A nanobody against an SRPBCC family protein

The starting design was a 121-residue nanobody whose three binding loops, the CDRs, lay mainly against the strands of an SRPBCC family protein from an Actinomycetes bacterium. Nothing was measured in a laboratory: every structure was predicted, and every outcome was computed from the predicted interface.

Target sequence: MPELRPASHRRCRRAQRVYSGDRSTFAAPGARGFGISHLMGVAREAVTVRLPADRAFDLWTDLSRWATFIDGFARVERTDGSWPGEGAKLVWRSGPAGRGVVTERVVASEPGERFVTQVFEERLRGAQAVLFEPVDVESTRVDMELDYSLTHGGPLSGITDLLFIRRAQTDAIRRTLRRFATEAAEEARL

Starting design: QVQLVETGGGLVQPGGSLRLSCAASGFTSSILYYGWARQVPGKGLEWVSYISFMGNADYQDSVKGRFTISRDNAKSTVYLQMNSLKPEDTAVYYCATSRRFSGDIDSFSSWGQGTQVTVSS

The predicted pose of the binder on its target:
Amino acid sequence: MPELRPASHRRCRRAQRVYSGDRSTFAAPGARGFGISHLMGVAREAVTVRLPADRAFDLWTDLSRWATFIDGFARVERTDGSWPGEGAKLVWRSGPAGRGVVTERVVASEPGERFVTQVFEERLRGAQAVLFEPVDVESTRVDMELDYSLTHGGPLSGITDLLFIRRAQTDAIRRTLRRFATEAAEEARL
Amino acid sequence: QVQLVETGGGLVQPGGSLRLSCAASGFTSSILYYGWARQVPGKGLEWVSYISFMGNADYQDSVKGRFTISRDNAKSTVYLQMNSLKPEDTAVYYCATSRRFSGDIDSFSSWGQGTQVTVSS
């Protein structure tokens, strides 16, 4: 079915949400009833790094290197299973004024292609995907996406809190990816 | 590779209900979003609904309040409960999966064979 594209449907949808790609940020309260869309969102950023995709994946999944690029990372508290294999579980702690204790469980682990974890922390839960796409033989585009829900949402500031949280998550992802790019460049030299 | 099989289609009178199911098999750990699309006779494919990994759903305006999408991650299965069916809902319904956290139709890379839904007196 190579022609199963809803061109008219896609155009209308695209005009509705050009920038974010998720609907929770801009959903009108009355248009969707009691939906929980104002408590959910997607944060994403990308960077190109100077490593082949398989090496970028290996660097990303090496917990001993996380202190150099994962925003807010202080230490691993516990691992269960065969990290970074599917089903493996990681508990790590962030630094002061950070995210507290973070639990990650590996949902998909495709070397050189994608790494997906389910993430739980005090104020949100979600799933995180890191995608590796070769740009050329020596460089890789790394996309990091977080699909999240807020663990507790107050009615007083729902839309405002959601926009603030999305921005904070996007900024954290951006910082992580910038540091990862630096670490990848150093890795490529040796 | 993911294979998708839709079931639950059929003939129903206006105002009736149907529940579609779509069972995924193969590399199901790659599935992040599920969606439903439909091909109305004489028209192109149109988006109906999608559901995010965390369970957040969205719907085409014409089906809001009548259709409900849900997913069971343990069974790798997505459902579409269709209530208050109208003749204009007559279509072949396809389920689809995305390897991205995105409901954009272009992100859906695996598609089922489709199941016919006919709403007629």

Numbering ran sequentially along each chain, without an antibody scheme. In the binder's CDR3, F101 rested on target residues A127, Q128, A129, E145 and D147, while R99 and R100 formed salt bridges to the target's E110 and E145, respectively. In CDR2, F53 touched target A127, and M54 lay against target R125, G126 and D147. In CDR1, L32 met target V116, and the backbone of S30 hydrogen-bonded to target R114. Each trial made swaps in the best binder so far, called the reference.

In trial 1, M54L + D104F made predicted binding much weaker. D104 had held no steady contact, so replacing the flexible methionine beside target G126 with branched leucine was a plausible cause, but the variant could not be placed reliably.

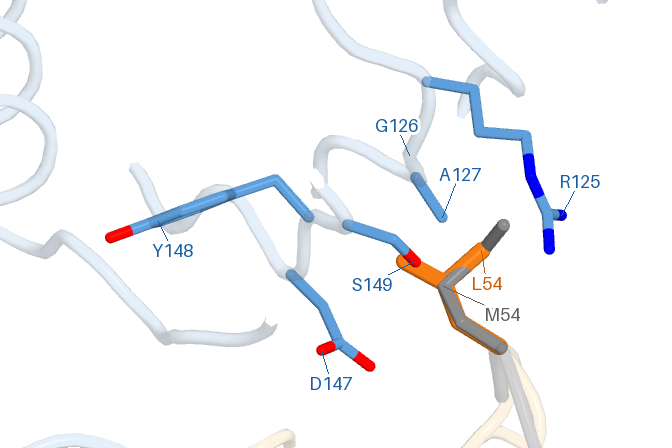
M54L overlaid on the earlier pose near target R125, G126 and D147, with the old side chain gray, the new one orange and target residues blue. Each close-up shows one of several predicted models, with close polar atoms joined by dashes; the text follows the consensus of the predictions, so the two can differ.

Following F53H + R100Y + F101N in trial 2, the modelled complex was far less stable. Two contacting phenylalanines became more polar, and the charge paired with target E145 disappeared. Any of these changes could explain why no dependable pose emerged.

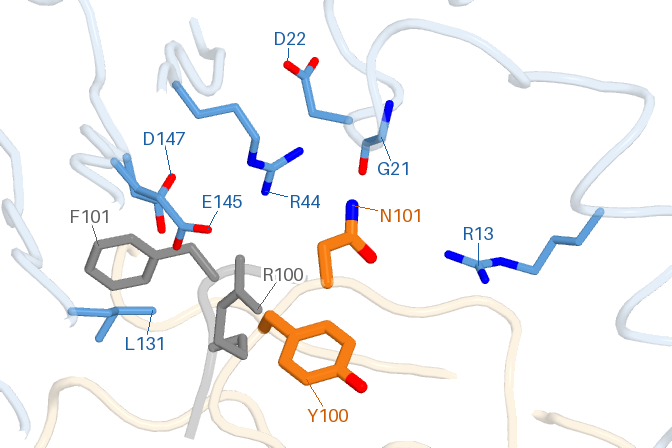
R100Y and F101N overlaid on the earlier pose near target R44, L131, E145 and D147.

All told, the F53T + M54L + G55D variant of trial 3 was predicted to bind much more weakly. Its placement was uncertain. The swaps removed the ring on target A127 and put a charge where glycine had grazed target M40. M54L had again accompanied a loss, without being isolated.

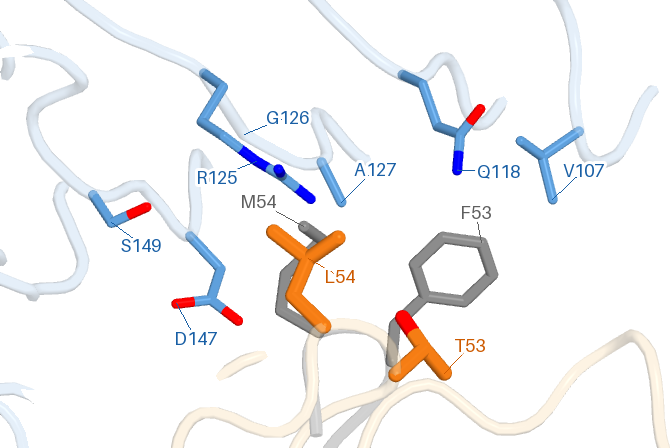
M54L and F53T near target R125, G126, A127 and D147.

With S30N + L32I + I105M in trial 4, binding was expected to be far poorer. The original residues had touched target R114, V116 and P6, respectively. The swaps were chemically mild, which suggested sensitivity to shape, though no reliable structure showed where.

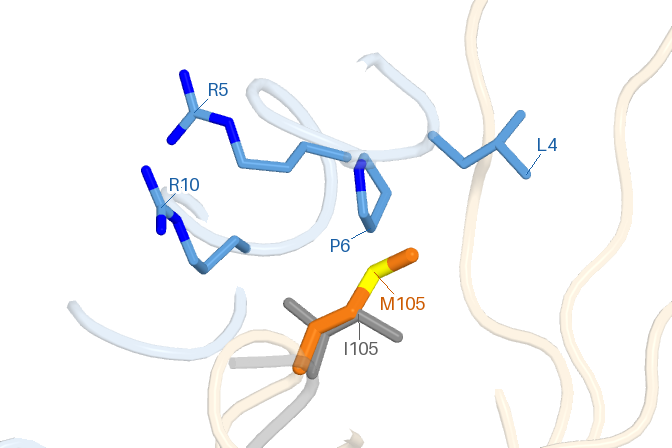
I105M overlaid on the earlier pose near target L4, R5 and P6.

Against the reference, the L32Q + D58Y variant of trial 5 lost heavily on predicted affinity and found no settled position. Polar glutamine may have suited the target's nonpolar V116 poorly, while tyrosine removed a negative charge near target R23.

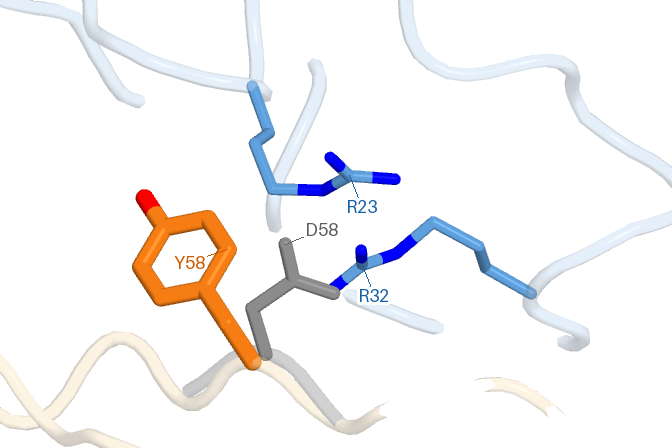
D58Y overlaid on the earlier pose near target R23 and R32.

In trial 6, the binder bearing S30T + A57T was predicted to engage the target far more tightly, and it became the reference. T30 kept the backbone hydrogen bond to target R114, and T57 brushed target M40, where alanine had made no steady contact. As the pose shifted, binder F53, M54 and N56 gained packing on target Q118, A127 and D147, respectively, while M54 left target R125 and D147. The branched threonines may have steadied the loops, but neither could be credited alone.

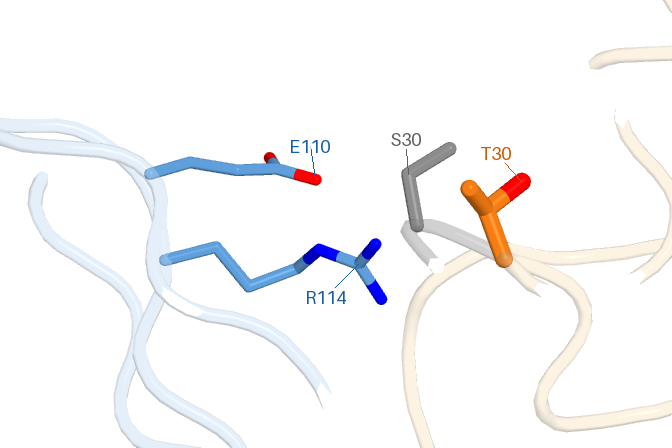
S30T near target E110 and R114.

In trial 7, T30S + G103R made computed binding much weaker. Serine lost the backbone bond to target R114, while the new arginine reached target Q16 and Y19. The shifted binder gained hydrogen bonds to target E145 and D147 but gave up CDR2 packing on target Q118 and A127. The new polar contacts apparently did not repay those losses.

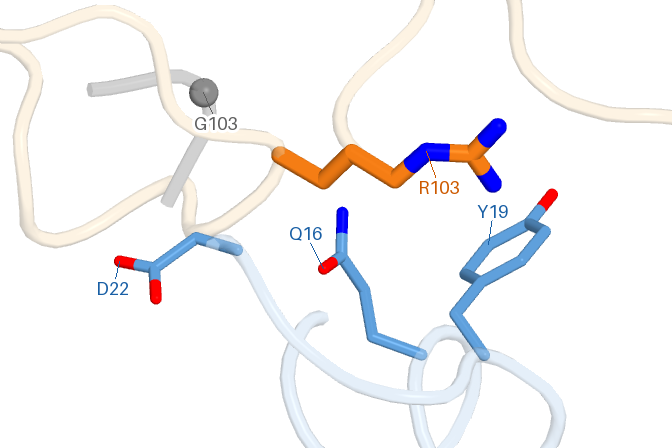
G103R near target Q16, Y19 and D22.

Following F53L + S102A + I105L in trial 8, the modelled complex was less stable. The binder adopted a different pose, with L105 against target L4 and A102 without a steady partner. Where F53 had rested on target Q118 and A127, leucine offered a backbone hydrogen bond to target D147, perhaps a poor exchange for the ring.

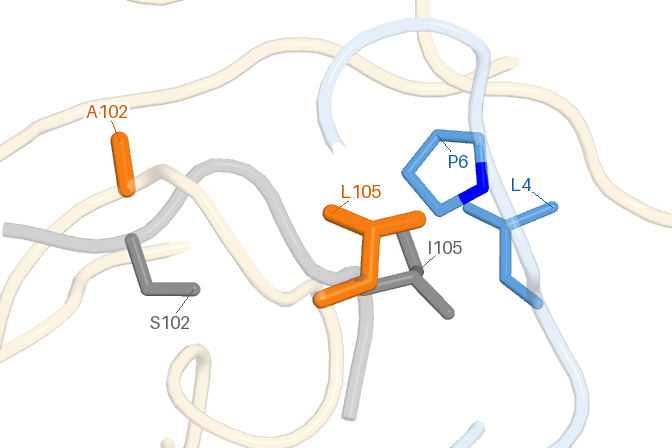
I105L and S102A near target L4 and P6, with the old binder overlaid on the new pose.

The T30S + M54F + D106G variant of trial 9 was predicted to bind much more weakly overall, with no trustworthy pose. It undid a threonine from trial 6 and put a rigid ring where methionine had fitted against target G126 and A127. D106 had lacked a steady contact, though glycine might have loosened its loop.

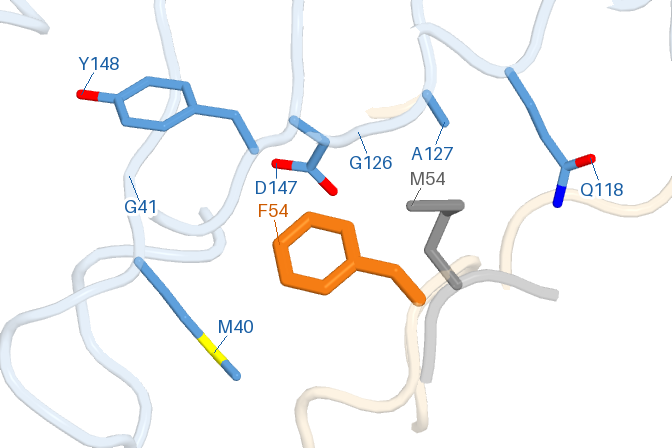
M54F near target M40, G126, A127 and D147.

With R99Q + G103Q in trial 10, binding was expected to be much poorer. The variant could not be positioned with confidence. R99 had paired with target E110 and lain along target R114 despite their like charges, whereas G103 had only skimmed target R44. Loss of the salt bridge was therefore a reasonable suspect.

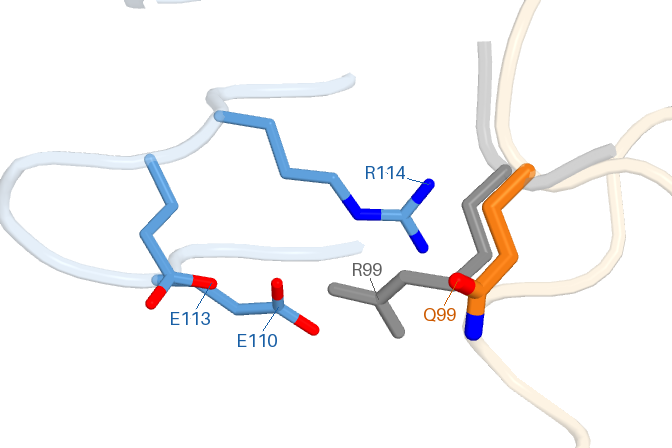
R99Q near target E110, E113 and R114.

Against the reference, the S52Y + D104Q variant of trial 11 fell far behind on predicted affinity. S52 had hydrogen-bonded to target D147, while D104 had no regular partner. Tyrosine may have crowded a site suited to a small hydroxyl group, but its placement remained unresolved.

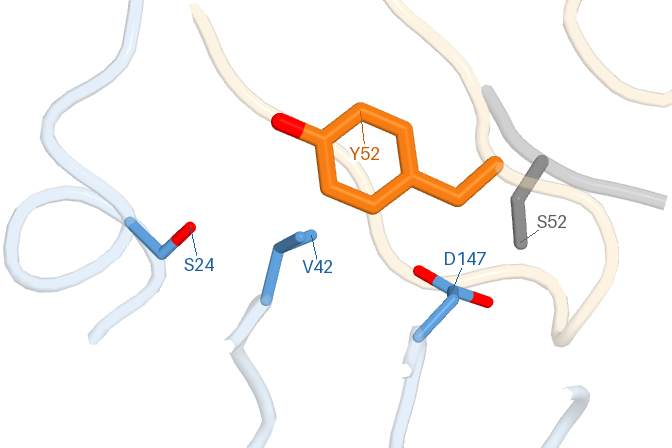
S52Y overlaid on the earlier pose near target S24, V42 and D147.

In trial 12, the binder bearing D58S + S102A + G103S was predicted to engage the target more tightly, and it became the reference. All three positions were peripheral: residue 58 traded light contact with target G21 and F26 for A27, residue 102 still grazed target R44, and residue 103 left it. In the shifted pose, binder T30 gained a hydrogen bond to the backbone of target V107, and F53 moved from target A127 onto V107. Binder N56 lost its packing on target D147, and F101 its backbone bond to target R44. The benefit seemed indirect, since the swapped residues' own contacts did not explain it.

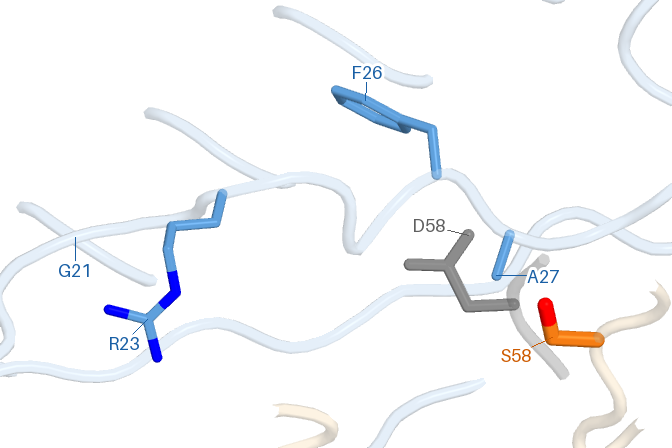
D58S near target G21, R23, F26 and A27.

In trial 13, L32V + F101R + D106K made predicted binding much weaker and left the pose undetermined. Valine shortened the side chain on target V116, and lysine reversed a charge that had no steady partner. Arginine could in principle pair with target E145 or D147, but probably replaced the ring poorly over target A127 and A129.

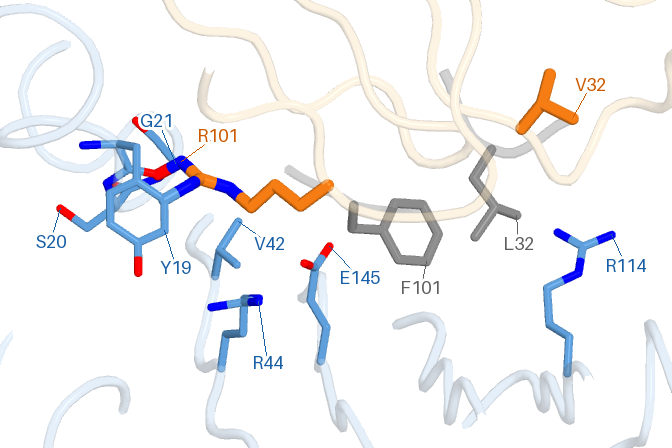
F101R and L32V with target V42, R44, R114 and E145.

Following T30S + T57S + F101L in trial 14, the modelled complex was far less stable. Leucine retained the phenylalanine's contacts, but S30 lost the hydrogen bonds to target V107 and R114, and S57 lost its light touch on target P29 and M40. With the pose shifted, binder N56 also lost hydrogen bonds to target D147 and Y148, although new packing formed on target Y19 and F26. Every variant carrying T30S had fared badly, which suggested, without proving, that the threonine's methyl group mattered.

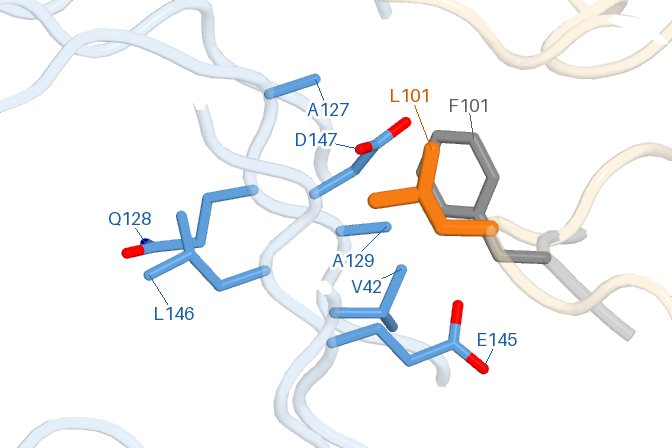
F101L near target A127, A129, E145 and D147.

Taken as a whole, the F53V + F101Y + S109D variant of trial 15 was predicted to bind much more weakly. It shrank the side chain on target V107 and Q118, added a hydroxyl to the ring over target A127 and A129, and introduced a charge away from the steady contacts. Lacking a credible pose, it left the cause open.

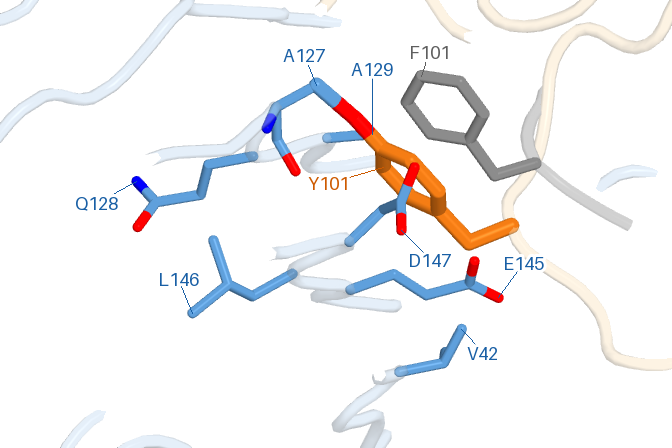
F101Y near target A127, A129, E145 and D147.

With L32I + S52Q + R99L in trial 16, binding was expected to be far poorer, and no clear arrangement emerged. Leucine could not keep the salt bridges of R99 to target E110 and E113. Glutamine may have been too long to bond to target D147 as serine had, and isoleucine changed the shape presented to target V116.

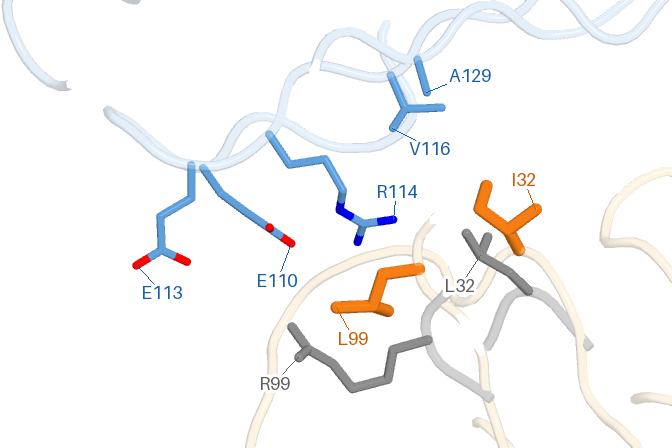
R99L and L32I near target E110, E113, R114 and V116.

Against the reference, the Y33S + Y50R variant of trial 17 lost heavily on predicted affinity. The tyrosines had only brushed target V42 and A27, respectively, and in a different pose their replacements held no steady contact. Such light contacts did not explain the loss; the rings may have supported the binder's own loops.

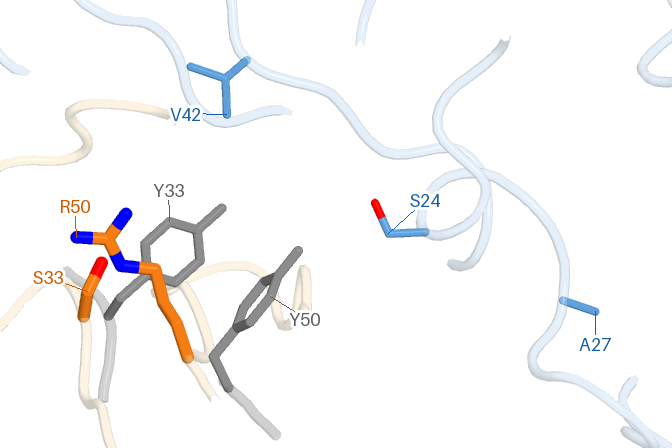
Y50R and Y33S near target S24, A27 and V42.

The best design was that of trial 12, carrying S30T + A57T + D58S + S102A + G103S. It was predicted to bind far better than the starting design, through a confidently modelled interface.

Final design: QVQLVETGGGLVQPGGSLRLSCAASGFTSTILYYGWARQVPGKGLEWVSYISFMGNTSYQDSVKGRFTISRDNAKSTVYLQMNSLKPEDTAVYYCATSRRFASDIDSFSSWGQGTQVTVSS

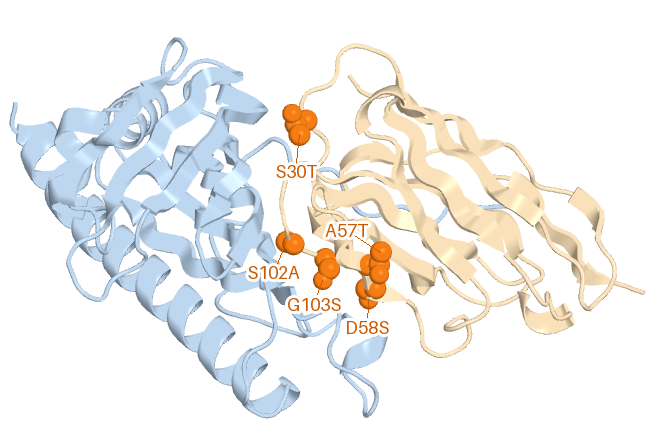
The whole final complex, with the target pale blue, the binder pale orange and side chains that differ from the start as orange spheres.

The predictions favored a binder that laid nonpolar side chains across the target's strands: L32 on target V116, F53 on target V107 and Q118, M54 on target G126 and A127, and F101 over target A127 and A129. Around these, they favored arginines facing acids, with R99 at target E110 and E113 and R100 at target D143 and E145. Compact polar residues supplied hydrogen bonds, T30 to target V107 and R114, and S52 and N56 to target D147. The framework added contacts with target L4, R5 and R32.

The predicted gains came with small side chains at binder positions 30, 57, 58, 102 and 103. The predictions disfavored variants that removed either arginine, enlarged S52, returned T30 to serine, put a long side chain at 103, replaced Y33 and Y50, or altered the nonpolar core even conservatively. Because the swaps always came in groups, these preferences applied more firmly to the combinations than to any single residue.